# Designing a minibinder against an HxlR family regulator

The target, a bacterial HxlR family transcriptional regulator: MHCISYVNCTIGYPGAMPSPGETWPECGVARFLTLLDGPWATLIVRELLHGPLRFSELKDALPGVSAHTLTNRLRRFETYGIVTRSVYAEVPPRVVYELTEVGQGLSVVLDAMNTWALSVPRATGDDAVPLASSCDPAPPVRAV

The starting binder, 79 residues long: SPERRRIARQIAEQDAEIDRIMAEYDERKAAIEARMAEEGATEETRAELHRADVEHNRELIPAVDILSRLLDERAALNQ

A model of the two together, with the target as the first chain:
Amino acid sequence: MHCISYVNCTIGYPGAMPSPGETWPECGVARFLTLLDGPWATLIVRELLHGPLRFSELKDALPGVSAHTLTNRLRRFETYGIVTRSVYAEVPPRVVYELTEVGQGLSVVLDAMNTWALSVPRATGDDAVPLASSCDPAPPVRAV
Amino acid sequence: SPERRRIARQIAEQDAEIDRIMAEYDERKAAIEARMAEEGATEETRAELHRADVEHNRELIPAVDILSRLLDERAALNQ
């Protein structure tokens, strides 16, 4: 069976932050929220789904992100095996950030999030916000 | 090789330097935000936070660039 919603995932979670050395609950939704918190985490993954990028290229692709936020997120993603640093054979060779196989699995998640969000009924009048063109279905992997 | 060992050491040192830069900013920001919670978000505290951000970026960005160069150097040695 699936981790169903807030009740099962948060019964042991509210006010129960893990102590050092303890693991989070096995609820996948709670684990997801721990791994991909904040507005920039999913946007970084979205950019890397287009292909690998150097730090400066990734920062340029995300207007408004601070170097601090980007550094923090990339280090966390490396720690959890979502992103890795890869070598591209050039002269001279360069190191880029790239999604791992685990990180690539987020393509399905982001596509589902986009599909669901677009299905939410549009409000009348002032709530009609233009859809961002960059929220297309999961992008193809950039050529290396 | 001595060169490979030197570059590995430099990479570890640069990673530690970036961690220091990040931790110092977090501490500075927390101190400013604590004052804002006590005194309110005044023009002066907003200006202090802005200056902290600017100075942090001025230190962090070159440090990340150095790490990127060191990683490229290590990759070149492995070719």

The site had a helical part, including target A67, H68, T71, N72 and R75, and a strand-and-loop part, including target R85, V87 and P93 to V95. The binder's first helix lay against the helical part, and its second spanned both. All structures and binding changes here were computed, not observed.

Each candidate carried substitutions in the parent sequence, meaning the best binder up to that point.

## 1. N57H + I61L

N57H + I61L was predicted to weaken the interaction. Binder N57 had grazed target A67, and I61 had packed against it. A bulkier ring or a differently branched chain may have fitted poorly there, but the candidate could not be placed reliably.

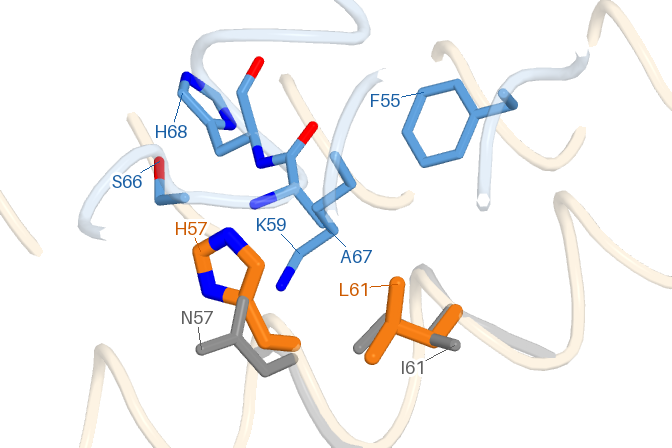
N57H + I61L overlaid on the parent's pose near target K59, A67 and H68, with old side chains gray, new ones orange and target residues blue. Each close-up shows one of several predicted models, with close polar atoms joined by dashes; only those that persist from model to model count as bonds in the text.

## 2. D15K + D19E + L60R + L71H

With D15K + D19E + L60R + L71H, predicted binding fell sharply. Binder D15 and D19 had formed salt bridges with target R75, which lysine would probably repel. The leucines had packed on target A67 and H68 (L60) and R85 and V95 (L71), and both became polar. No dependable pose emerged to separate these effects.

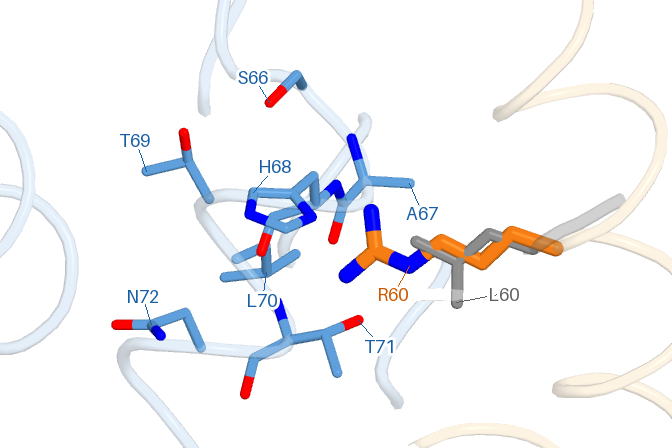
L60R overlaid on the parent's pose beside target A67, H68 and T71.

## 3. D15E + M22Y + D26S + Q79V

Against the parent sequence, D15E + M22Y + D26S + Q79V lost on predicted binding. Position 15 stayed acidic, but a rigid ring replaced M22, which had rested on target H68, T71 and N72. Serine may have been too short for D26's hydrogen bond to target H68, and valine altered the residue against target P93. The new contacts were uncertain.

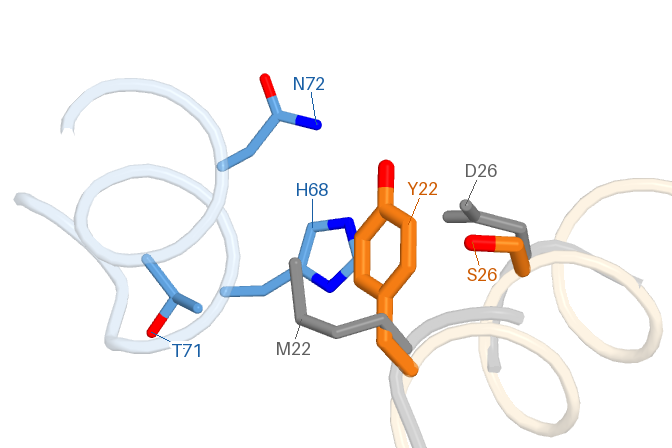
M22Y + D26S overlaid on the parent's pose near target H68, T71 and N72.

## 4. M22S + Y25Q

M22S + Y25Q was expected to weaken the interaction greatly. Both original side chains had packed on target H68. Smaller, polar replacements probably covered that ring less well, although the modelled placement was unreliable.

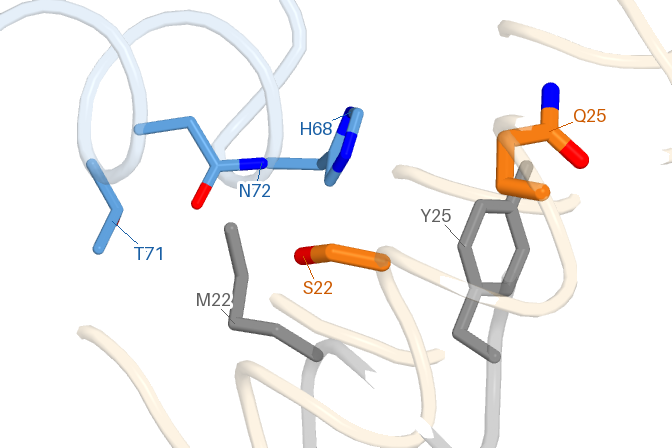
M22S + Y25Q beside target H68, T71 and N72.

## 5. A75M + Q79K

For A75M + Q79K, computed binding went steeply downward. Binder A75 had sat against target V87 and P93, and Q79 against P93. Methionine may have crowded this spot, or lysine may have suited it poorly; the pose was too doubtful to tell.

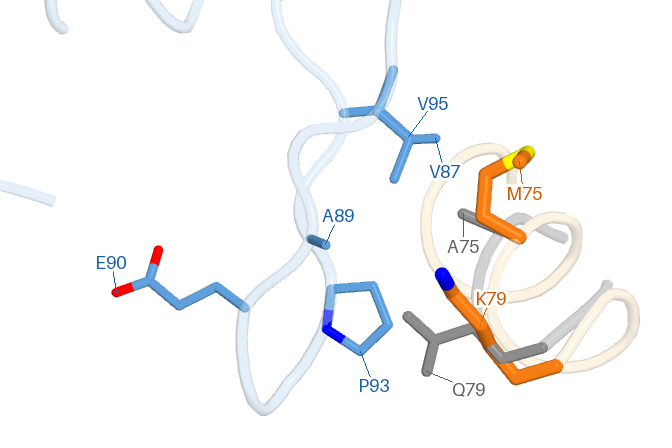
A75M + Q79K near target V87, P93 and V95.

## 6. I18V

I18V roughly tied with the parent sequence on predicted binding. Both side chains only brushed target T71 and R75, so the lost methyl group apparently contributed little. Isoleucine stayed.

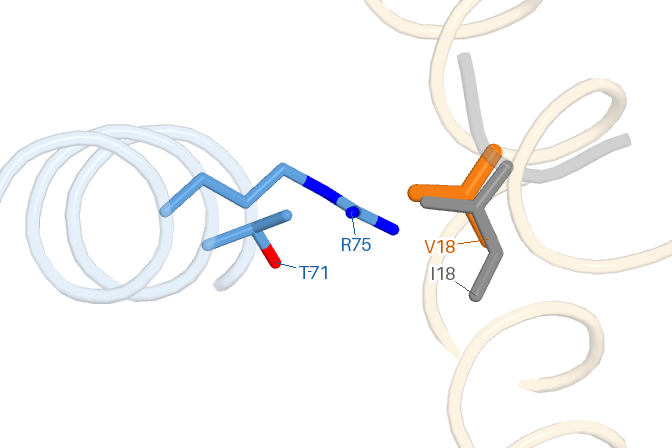
I18V beside target T71 and R75.

## 7. D15F + D19N + M22L + L60M

D15F + D19N + M22L + L60M was predicted to weaken the interaction severely. It removed both acids paired with target R75 and reshaped two hydrophobic residues against target H68. The lost charges offered a plausible explanation, with no trustworthy pose to check it.

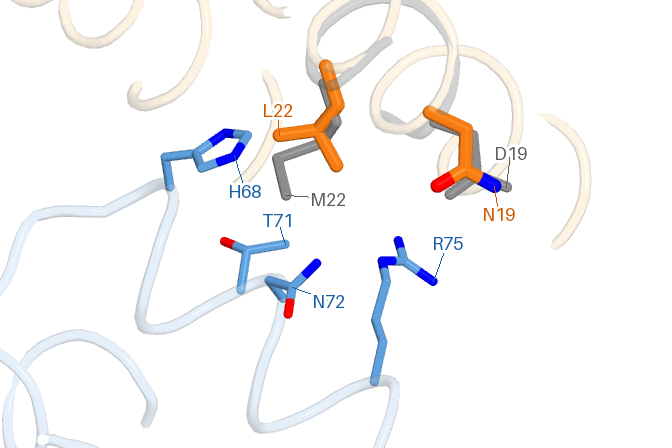
M22L + D19N overlaid on the parent's pose near target H68, N72 and R75.

## 8. D19Q + M22Q

After D19Q + M22Q, expected binding dropped a long way. Neutral glutamine could not reproduce D19's salt bridge to target R75, and at position 22 it put an amide where methionine had packed. Either could have mattered, and the binder's position remained unresolved.

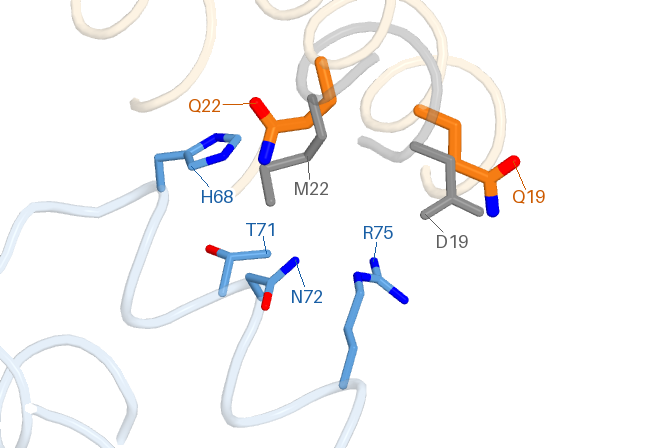
M22Q + D19Q overlaid on the parent's pose near target H68, N72 and R75.

## 9. D72I

D72I beat the parent sequence by a wide margin on predicted binding. The aspartate had formed a salt bridge with target R54, packed on R94 and hydrogen-bonded to the V95 backbone. Isoleucine exchanged all this for packing on target P93 and V95, suggesting that covering this nonpolar patch was worth more than the polar contacts.

Elsewhere, binder D15 gained a backbone hydrogen bond to target R75, I18 settled against R75, and L60 reached target T71, while A75 left target P93. This candidate became the parent sequence.

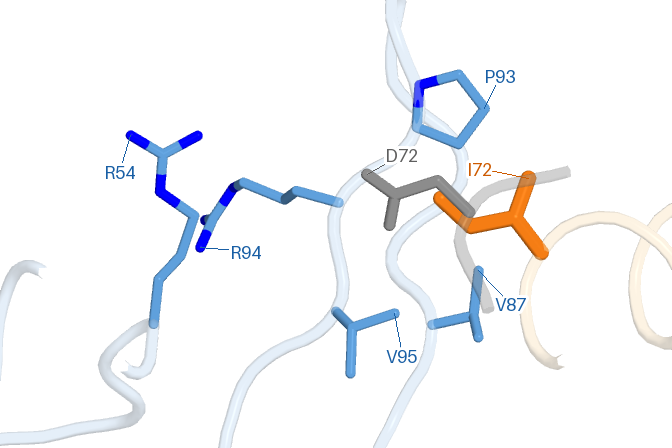
D72I among target R54, P93, R94 and V95.

## 10. D26E + L60M + I72V + L77A

D26E + L60M + I72V + L77A was modelled as greatly weakening the interaction. The first two substitutions altered partners of target H68, and valine shortened the side chain on target P93 and V95. Binder L77 had made no lasting target contact. Poorer packing was possible, but no firm placement showed it.

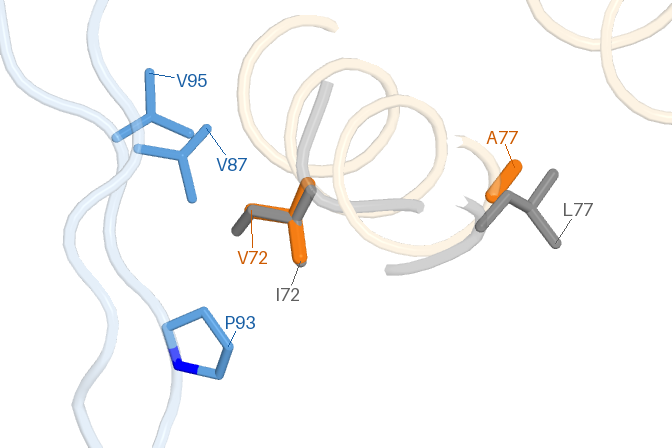
I72V + L77A near target V87, P93 and V95.

## 11. M22N

M22N sent predicted binding sharply downward, leaving the pose uncertain. This single substitution isolated the importance of binder M22. Its long, flexible, nonpolar chain probably fitted across target H68, T71 and N72 in a way short, polar asparagine could not.

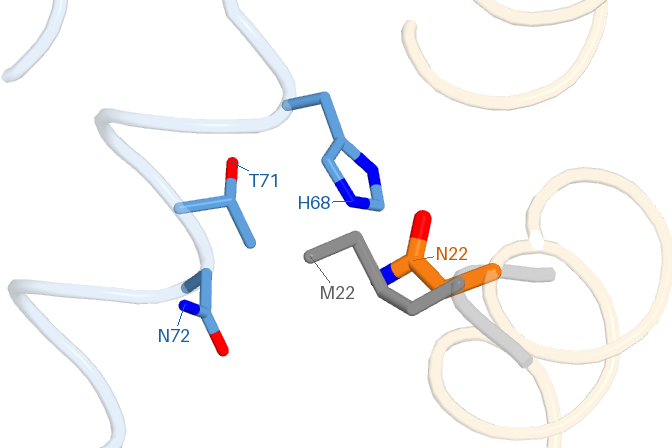
M22N overlaid on the parent's pose beside target H68, T71 and N72.

## 12. I18E + D19E + H56Q + L67R

I18E + D19E + H56Q + L67R lost heavily on expected binding. Binder I18 and D19 had engaged target R75, and H56 had both packed on and hydrogen-bonded to target H68. Binder L67 had skimmed target R75 and R85, so arginine there risked repulsion. Without a credible pose, the cause stayed open.

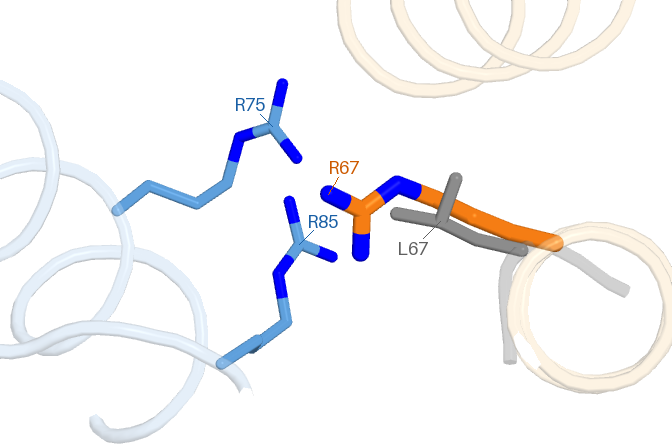
L67R overlaid on the parent's pose near target R75 and R85.

## 13. D15W + D19E + H56D + L60N

D15W + D19E + H56D + L60N was predicted to weaken the interaction. Binder W15 packed on target R75 and R85 but lacked the former salt bridge and backbone hydrogen bond, whereas E19 kept its bridge to R75. D56 still packed on target H68 and now hydrogen-bonded to its backbone. N60 stayed on target A67 and hydrogen-bonded to T71, but left H68.

Binder N57 and I61 gained contacts with target A67 and K59, respectively, while I18 lost R75. The new contacts apparently did not repay the lost charge pairing and packing.

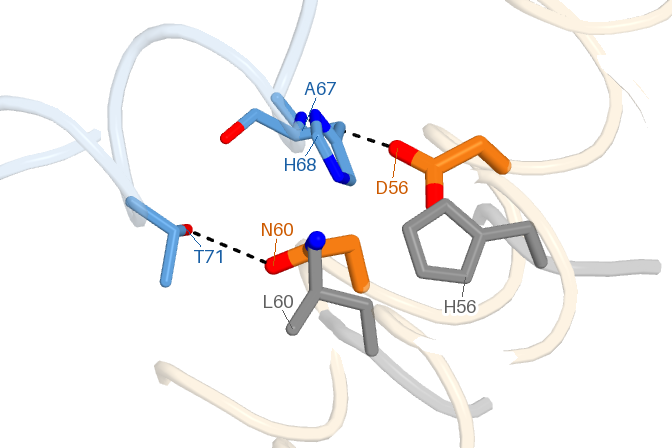
L60N + H56D beside target A67, H68 and T71.

## 14. N57D + S68D

With N57D + S68D, computed binding moved upward, and both substitutions were carried forward. The contacts did not explain this: binder position 57 still grazed target A67, and position 68 still packed on target V95. Added negative charge may have complemented the site's basic residues.

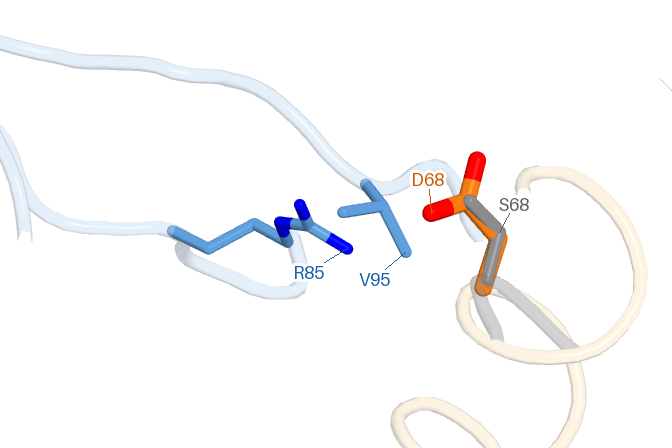
S68D near target R85 and V95.

## 15. D57N + D68T

Against the new parent sequence, D57N + D68T lost badly on predicted binding. Again the contacts with target A67 and V95 were unchanged and gave no explanation. Both recently added charges were gone, and the size of the drop hinted that branched threonine also suited position 68 less well than serine had.

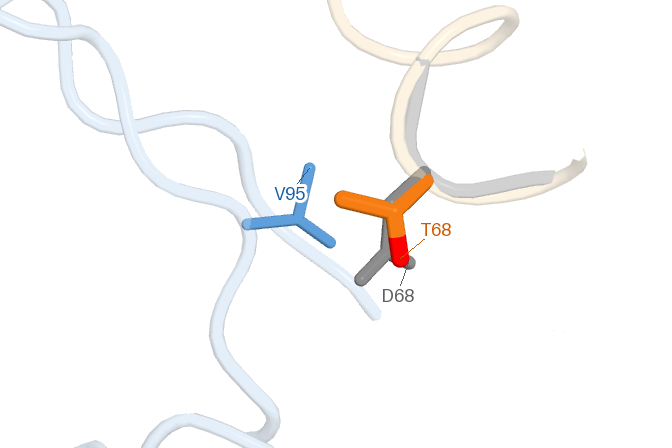
D68T beside target V95, with the parent binder overlaid on the new pose.

## 16. Q10M + D15E + E24R + P62R

Q10M + D15E + E24R + P62R was predicted to strengthen the interaction and was kept. Binder E15 retained both bonds to target R75 and added a salt bridge to R85, plausibly through its longer reach. Positions 10, 24 and 62 made no persistent target contact before or after, though removing proline may have steadied the second helix.

Binder D57 gained a salt bridge to target K59 and a hydrogen bond to the A67 backbone. I61 also reached K59, while L60 left target T71. No one substitution could be credited, particularly since D15E had also appeared in candidate 3.

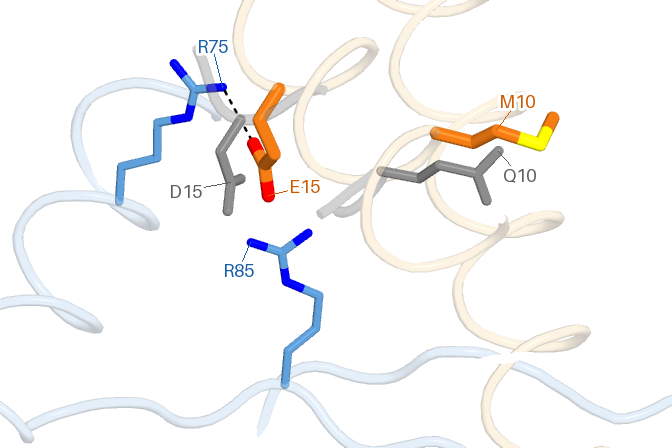
D15E + Q10M with target R75 and R85.

## The final design

The best design overall was candidate 16: SPERRRIARMIAEQEAEIDRIMARYDERKAAIEARMAEEGATEETRAELHRADVEHDRELIRAVDILDRLLIERAALNQ

It carried Q10M + D15E + E24R + N57D + P62R + S68D + D72I. Its interface was modelled with confidence, and its predicted binding was far better than the starting binder's.

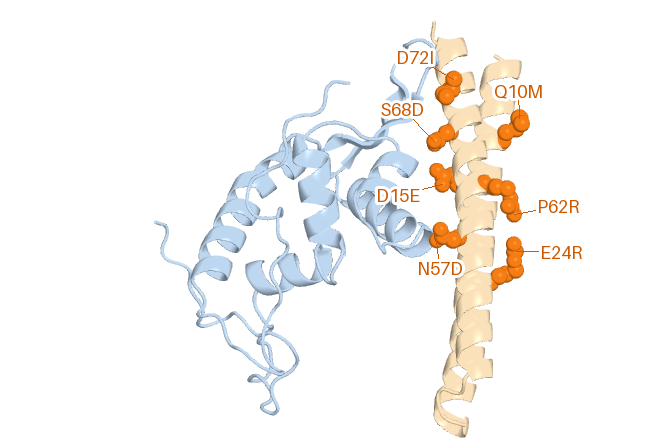
The final complex, with the target pale blue, the binder pale orange and side chains differing from the start as orange spheres.

## What the target wanted from a binder

The predictions favored acids facing the target's basic residues: binder E15 and D19 at R75, E15 also at R85, and D57 at K59. Binder D68 belonged to a favorable pair, though its only contact was packing on target V95.

Around target H68, they favored keeping M22, Y25 and L60 for packing and D26 and H56 for hydrogen bonds. Binder I61 and V64 extended the packing to target K59, A67 and F55. On the strand-and-loop surface, they favored nonpolar L71, I72 and A75 against target V87, P93 and V95.

The clearest evidence, from single substitutions, supported isoleucine over aspartate at binder position 72 and methionine over asparagine at 22. More tentatively, the predictions argued against any other replacement tried for M22, removing the acids at 15 and 19, adding positive charge near target R75, making position 60 polar, enlarging A75 or placing threonine at 68.